# Fitting a nanobody to an epoxide hydrolase domain protein

How does a binder cover oily side chains when charged and polar groups lie among them? That is the problem at this site on a bacterial limonene-1,2-epoxide hydrolase domain-containing protein. All structures and outcomes here are computed predictions, untested by experiment.

Target sequence: MAEPVEDPETIIREFCASWPERSVDRFLDFFTEDAVYHNMPLEPVTGKNGIREVLNLFLPAQEIEAEVVHLAARGNLVFTERIDRFRFGDKRVALPCAGVFEIRDGKIAAWRDYFDLATWQRQTA

Starting nanobody: EVQLVESGGGLVQAGGSLRLSCVASGITDDFFILAWYRQPPGNERDWVATIINDVTNYADSVKGRFTVSRDNAKNTLYLQMNSLEPEDTATYYCWDVLRSIWGQGTLVTVSS

The two are predicted to dock like this:
């Protein structure tokens, strides 16, 4: 069934569920060509090429999971509360994160993640 | 203003080693999210290695041959490249993810 591409909640649940595949190309398929990806403690990037560069920094972790704790959709906006989990060799990261997604034409046009950078720093030290 | 300057590139024979340096100037904080990328002649930039705080990751094509490290006292990122192969020929760039700043690059040529 391919009908739910316009249901923003389903799109974001599928996006989060795809994280364990650790596939940059699969991730990029969820985005519009002009999408803006912004991890709020960092600079935003625009377009699939810029997004690929940022994803290449994080997706090579040995294990990646987005645990969706809560999700609410309103129109083309999807709000998530997540715990983003990573394994880098012997280090495990569990990063609480709030994310906002704007959906356009069945794709992510904007993705803003709000999280505490110091928590990441402590867990990766 | 922050600037990144790469150095250490050159001509090397296959099987050889090089160490690249990326010196950051104007940095006033202790935390870096830094990466090495490379651009082979006529191709797009490819990711090579990342250091996020103390966590390192590598592209499969360089794993076991390249090592990234950082000297915070010198604001310097290093890339130790061993067992070089002709396909490693590229301009190598460092990238500061936090500030979205690229260096100007240093050319590595590996001859067979």
């Amino acid at each position: 069934m391919a009908e739910p591409v316009e249901d923003p909640e389903t799109i974001i649940r599928e996006f989060c569920a795809s994280w364990p595949e650790r596939s940059v190309d699969r991730f990029l398929d969820f985005f519009t060509e002009d999408a803006v990806y912004h991890n709020m403690p960092l600079e935003p990037v625009t377009g699939k090429n810029g997004i690929r560069e940022v994803l290449n920094l994080f997706l090579p972790a040995q294990e990646i999971e987005a645990e969706v704790v809560h999700l609410a959709a309103r129109g083309n906006l999807v709000f998530t509360e997540r715990i983003d989990r990573f394994r880098f060799g012997d280090k495990r990261v569990a990063l609480p994160c709030a994310g906002v997604f704007e959906i356009r034409d069945g794709k992510i046009a904007a993705w803003r993640d709000y999280f505490d950078l110091a928590t990441w720093q402590r867990q990766t030290a | 203003e922050v600037q990144l300057v790469e150095s250490g590139g050159g001509l090397v024979q296959a099987g050889g080693s090089l160490r690249l340096s990326c010196v950051a100037s104007g940095i006033t904080d202790d935390f870096f999210i830094l990466a090495w990328y490379r651009q082979p002649p006529g191709n797009e930039r490819d990711w090579v290695a990342t250091i996020i705080n103390d966590v390192t990751n590598y592209a499969d094509s360089v794993k076991g041959r390249f090592t990234v490290s950082r000297d915070n006292a010198k604001n310097t990122l290093y890339l130790q490249m061993n067992s070089l192969e002709p396909e490693d020929t590229a301009t190598y760039y460092c990238w500061d993810v936090l500030r979205s700043i690229w260096g100007q690059g240093t050319l590595v040529t590996v001859s067979s």

Numbering is sequential along each chain. Each step modifies the running best, initially the starting nanobody, and is compared with it.

## I52M

Q: In the binder's CDR2 loop, Ile52 rests against target Trp120. Is predicted binding preserved with I52M?

A: Preserved and improved, so I52M is kept. Met52 touches both Trp120 and Phe88 on the target, and binder Asn53 gains contact with target Ala125. A longer, flexible side chain probably bridges the two aromatics more easily.

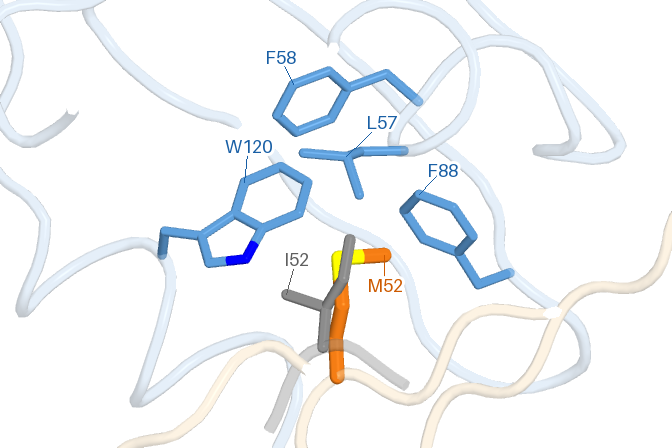
I52M near target Phe88 and Trp120, with the old side chain gray, the new one orange and target residues blue. These views use one predicted model apiece and draw its polar contacts as dashes; a bond that most other predictions lack is treated as absent in the text.

## N53T and V55M

Q: Binder Asn53 hydrogen-bonds to target Thr124 and the Gln121 backbone, while binder Val55 contacts target Phe88, Lys91 and Thr124. Could N53T with V55M tighten the hold?

A: No, the predicted hold is looser, and both are dropped. Thr53 makes neither hydrogen bond, while Met55 keeps valine's partners. Either substitution could be responsible.

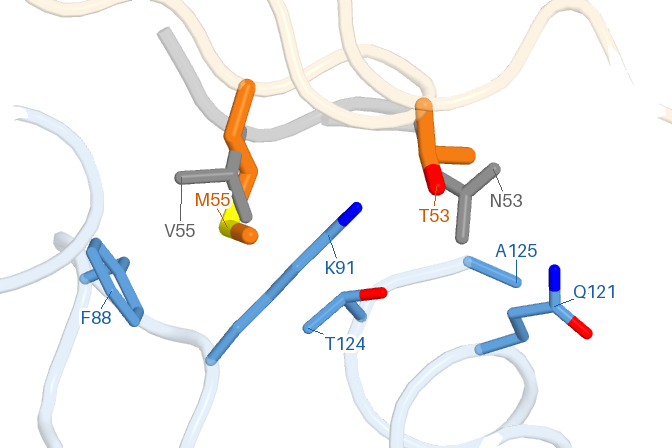
N53T and V55M near target Phe88, Lys91, Gln121 and Thr124.

## F31N

Q: Binder Phe31, in CDR1, lies against target Gln121. Suppose F31N were introduced: what would happen?

A: Binding would probably weaken, so Phe31 stays. Asn31 finds no lasting partner, and binder Val55 loses target Thr124. A small polar amide seems a poor replacement for a hydrophobic side chain here.

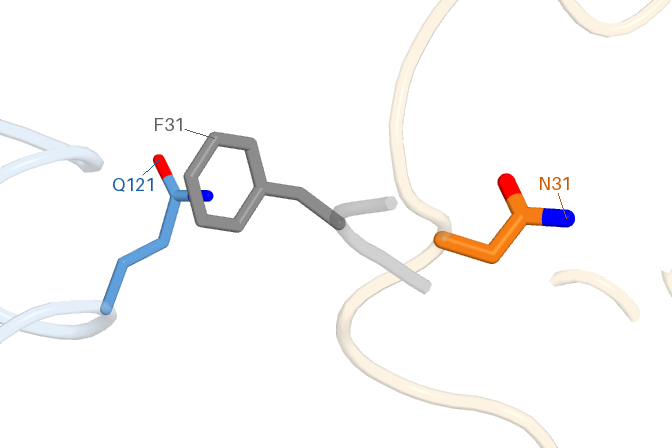
F31N beside target Gln121.

## L98N

Q: Binder Leu98, in CDR3, touches target Leu42 and Leu117. Is L98N beneficial, detrimental or neutral?

A: Neutral in the prediction, and not adopted. Asn98 retains only Leu42, while binder Met52 picks up target Leu57. Reaching Leu117 from here appears dispensable.

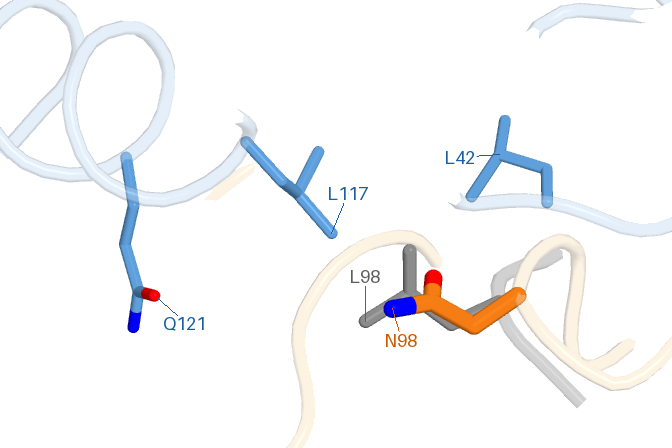
L98N near target Leu42 and Leu117.

## V55F

Q: Binder Val55 sits among target Phe88, Lys91 and Thr124. How does V55F affect binding strength?

A: Predicted strength falls sharply, and valine stays. The variant has no reliable modelled placement. A rigid ring may be too bulky for this space.

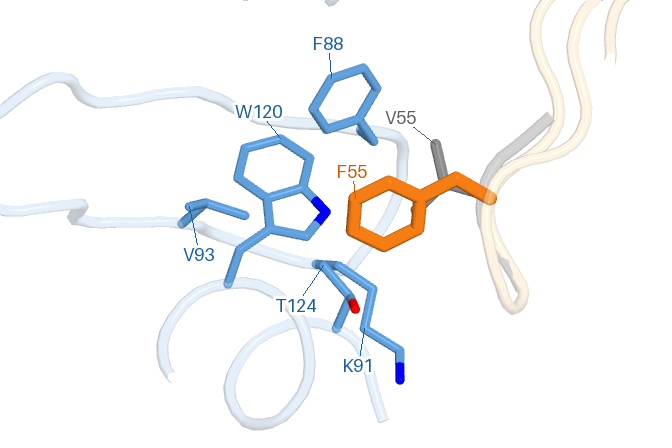
V55F near target Phe88, Lys91 and Thr124.

## F31Y, N53I and V97I

Q: Binder Phe31 meets target Gln121, binder Asn53 bonds to target Gln121 and Thr124, and binder Val97, in CDR3, touches target Leu57. Do F31Y, N53I and V97I together help?

A: No, predicted binding is far worse, and all are discarded. Without a trustworthy docked structure, the added hydroxyl, lost amide and extra bulk cannot be judged separately.

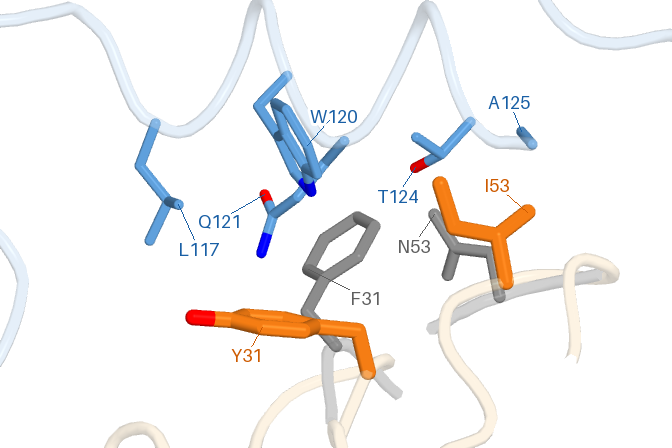
N53I and F31Y laid onto the earlier pose, near target Trp120, Gln121 and Thr124.

## F31S and S100R

Q: Binder Phe31 contacts target Gln121, and binder Ser100, in CDR3, contacts target Glu43. Is binding preserved with F31S and S100R?

A: No, it is predicted to drop steeply, so neither is kept. The model cannot place this variant with confidence. Losing the ring may hurt, as F31N suggests, but arginine's share is unknown.

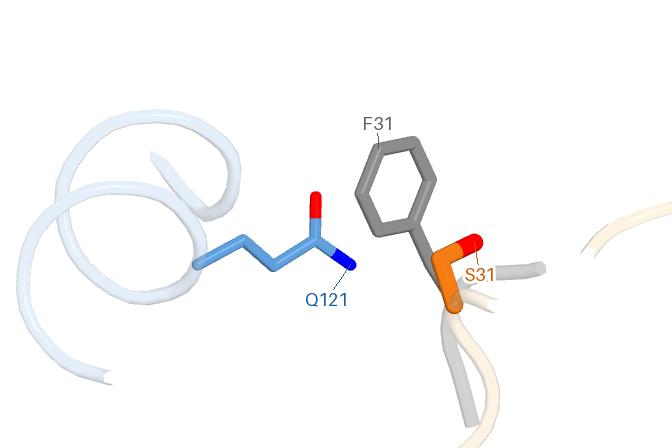
F31S laid onto the earlier pose beside target Gln121.

## D54G

Q: Binder Asp54, in CDR2, leans on target Ala125. Could D54G give a tighter hold?

A: Yes, the modelled hold is tighter, and D54G joins the running best. Gly54 forms a backbone-to-backbone hydrogen bond with target Thr124, and binder Met52 reaches target Leu57. Removing a negative charge may let the loop settle against the end of the target's helix.

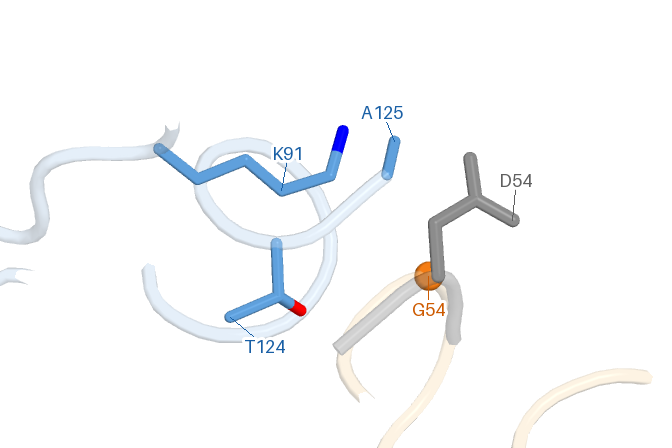
D54G near target Thr124 and Ala125.

## V97N

Q: Binder Val97 rests on target Leu57. What would happen with V97N?

A: Binding is expected to weaken greatly, so the substitution is rejected. Asn97 leaves Leu57 and only grazes target Leu42, although binder Thr50 gains Leu57. These leucine side chains offer no hydrogen bonds, which probably makes an amide costly to bury.

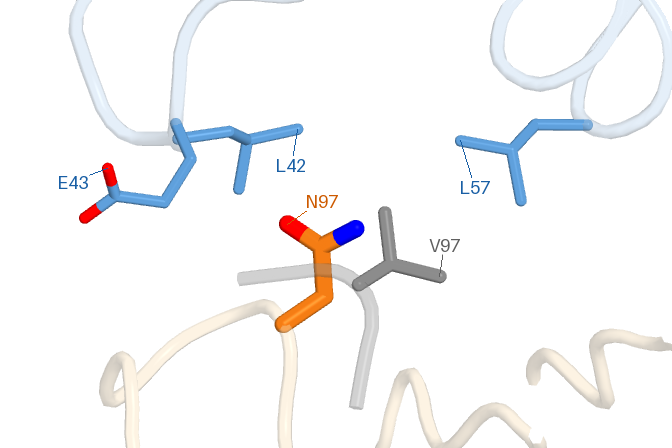
V97N near target Leu42 and Leu57.

## V97A

Q: Binder Val97 still contacts target Leu57. Which label fits V97A: beneficial, detrimental or neutral?

A: Beneficial, by prediction, and it is carried forward. Ala97 keeps Leu57, while binder Trp95 gains that same leucine and binder Phe31 gains target Trp120. A smaller nonpolar group may let its neighbors move closer.

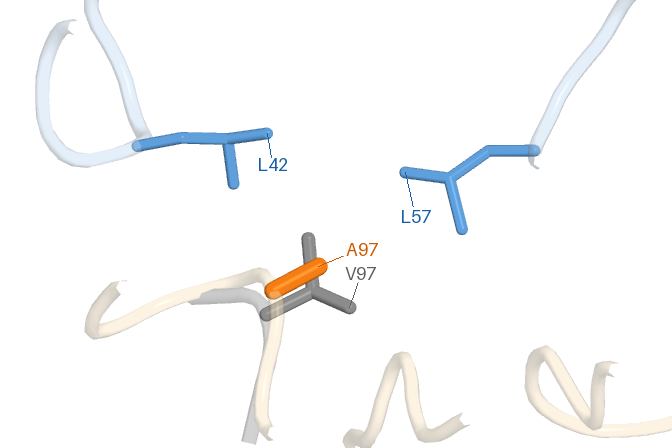
V97A near target Leu42 and Leu57.

## N57Y

Q: Binder Asn57, in CDR2, touches target Pro60. What is the impact of N57Y?

A: Computed binding strength decreases, so asparagine remains. Tyr57 keeps Pro60, adds target Phe88 and Leu57, and hydrogen-bonds to that leucine's backbone. These extra contacts do not explain the decline.

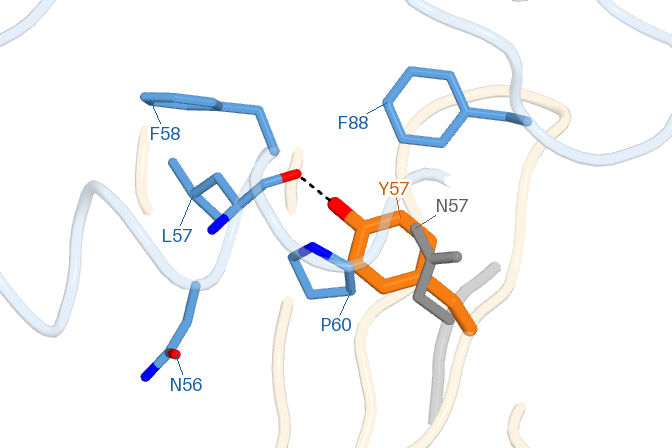
N57Y near target Leu57, Pro60 and Phe88.

## L98V and S100N

Q: Binder Leu98 touches target Leu42 and bonds backbone to backbone with target Glu43, which binder Ser100 also contacts. Do L98V and S100N improve binding?

A: Yes, predicted binding goes up, and both are kept. Val98 preserves those interactions, and Asn100 hydrogen-bonds to the target's Pro44 backbone, though binder Phe31 loses target Trp120. The new bond may help, but neither substitution is tested alone.

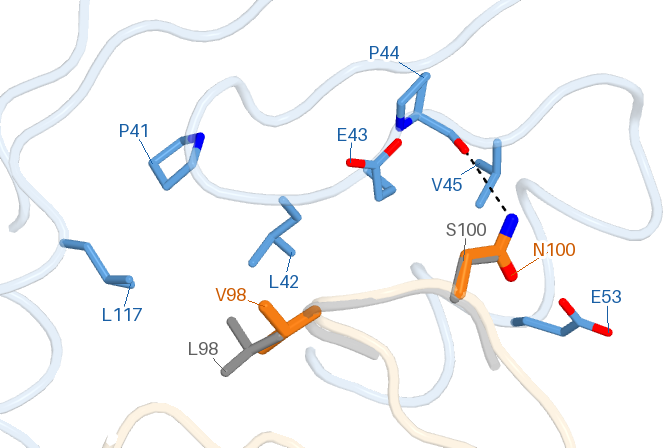
L98V and S100N near target Leu42, Glu43 and Pro44.

## R99I

Q: Binder Arg99, in CDR3, only brushes target Glu43. Is binding preserved with R99I?

A: Yes, essentially preserved in the model, and the running best stands. Ile99 is equally peripheral, suggesting that the charge contributes little. Binder Phe31 regains target Trp120, while binder Ala97 loses target Leu57.

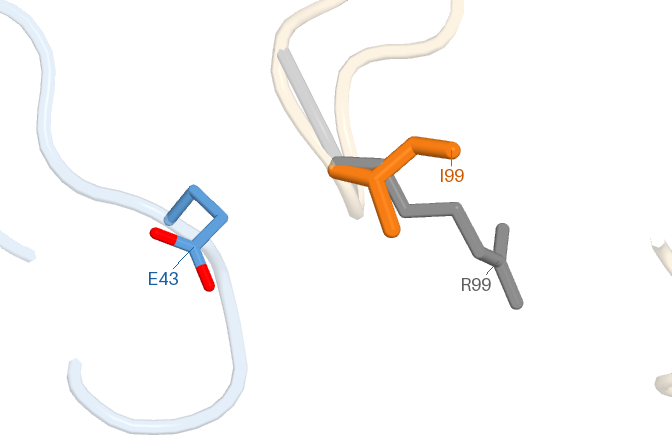
R99I beside target Glu43.

## F31L, V55I and V98G

Q: Binder Phe31 contacts target Leu117 and Gln121, binder Val55 contacts target Phe88 and Thr124, and binder Val98 meets target Leu42 and Glu43. Could F31L, V55I and V98G tighten the hold?

A: No, the predicted hold stays similar, and the set is not adopted. Leu31 has no persistent contact, Ile55 adds target Lys91, and Gly98 keeps only the Glu43 backbone bond, which needs no side chain. Gains and losses may cancel.

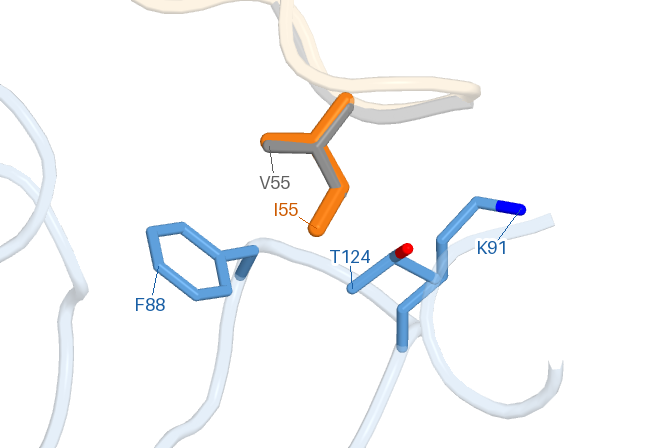
V55I near target Phe88, Lys91 and Thr124.

## N53H

Q: Binder Asn53 hydrogen-bonds to target Gln121 and Thr124. Suppose N53H were introduced: what would follow?

A: Probably little change in binding, so Asn53 stays. His53 lies against Gln121 and makes neither bond. Those bonds therefore seem nonessential in this design.

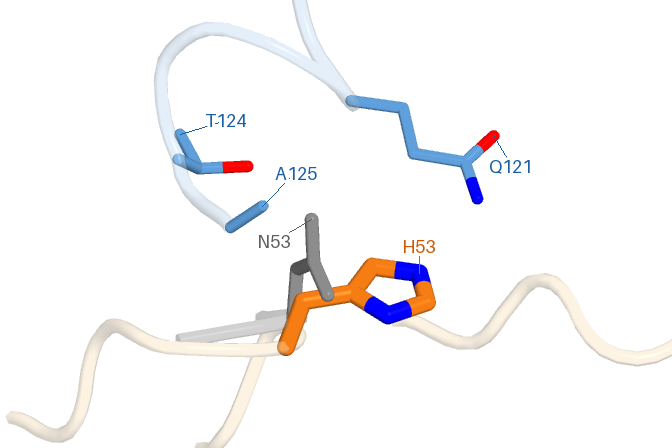
N53H near target Gln121 and Thr124.

## F31L and N53G

Q: Binder Phe31 touches target Leu117 and Gln121, and binder Asn53 bonds to target Gln121 and Thr124. Is F31L with N53G beneficial, detrimental or neutral?

A: Neutral, as modelled, and neither is kept. Leu31 retains Leu117, while Gly53 scarcely reaches Thr124. Hydrophobic character may matter more at binder position 31 than the ring itself.

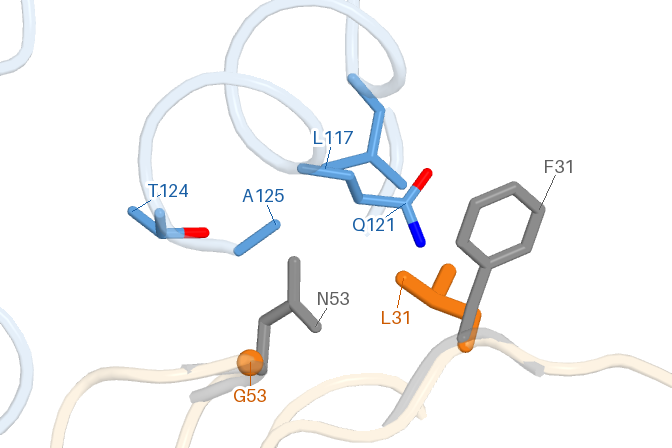
F31L and N53G near target Leu117, Gln121 and Thr124.

## G54N

Q: Binder Gly54 shares a backbone hydrogen bond with target Thr124. How does G54N affect binding strength?

A: Predicted strength is about the same, so glycine remains. Asn54 keeps the bond and touches target Ala125. Since asparagine resembles aspartate in size, the D54G gain more likely reflects lost charge than lost bulk.

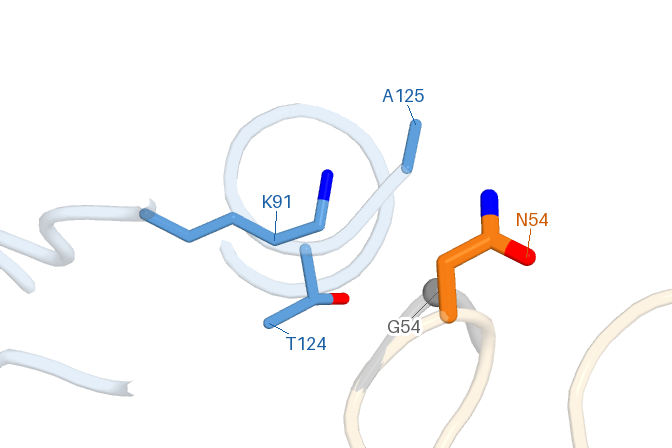
G54N near target Thr124 and Ala125.

## F32Y, V55I and R99Y

Q: Binder Phe32, in CDR1, has no regular target partner, binder Val55 touches target Phe88 and Thr124, and binder Arg99 skims target Glu43. Do F32Y, V55I and R99Y improve binding?

A: Yes, predicted binding rises, and all three are kept. Each new residue has much the same contacts as before, and binder Ala97 loses target Leu57. The contacts leave the gain unexplained, and no single substitution can take credit.

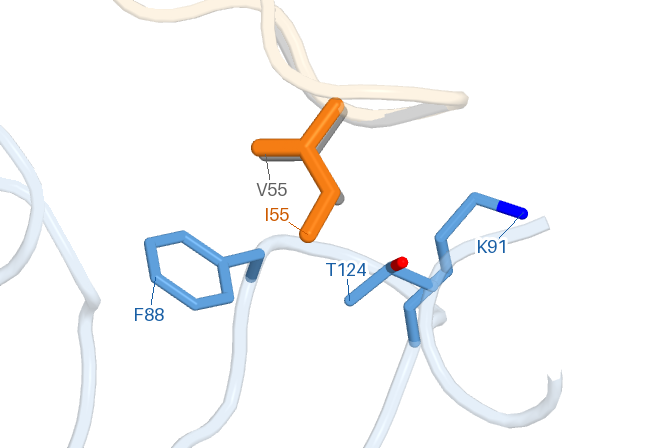
V55I near target Phe88, Lys91 and Thr124.

## What this target wants

The best design carries F32Y, I52M, D54G, V55I, V97A, L98V, R99Y and S100N. It is predicted to bind far better than the start, with a confidently modelled interface.

Final sequence: EVQLVESGGGLVQAGGSLRLSCVASGITDDFYILAWYRQPPGNERDWVATIMNGITNYADSVKGRFTVSRDNAKNTLYLQMNSLEPEDTATYYCWDAVYNIWGQGTLVTVSS

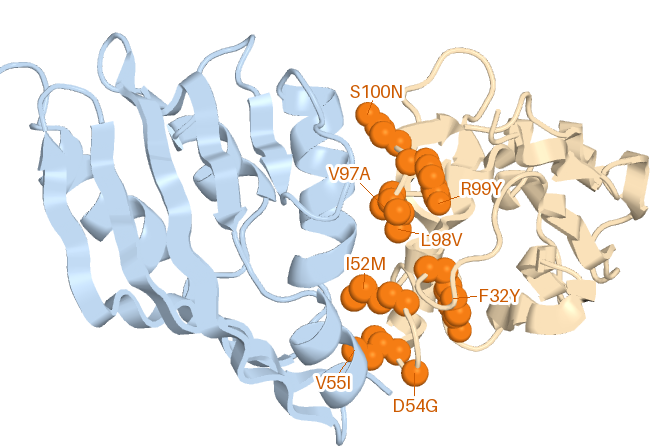
The final complex, with the target pale blue, the binder pale orange and side chains that differ from the start as orange spheres.

The predictions favor hydrophobic coverage with carefully sized side chains. Binder Met52 spans target Leu57, Phe88 and Trp120, while binder Phe31 covers target Leu42, Leu117, Trp120 and Gln121. Binder position 55 suits valine or isoleucine, and position 97 favors small, nonpolar alanine. Binder Ile33, Tyr37, Trp47, Trp95 and Trp102 also carry the interface, mainly along the target's Glu53 to Pro60 stretch, but are never varied.

Polar contacts lean on the target's backbone: uncharged binder residue 54 bonds to target Thr124, binder Val98 to target Glu43, and binder Asn100 to target Pro44. Binder positions 53, 98 and 99 tolerate varied side chains.

In the binder, the predictions argue against asparagine at 31 or 97, aspartate at 54, phenylalanine at 55 and tyrosine at 57, despite the contacts that tyrosine adds.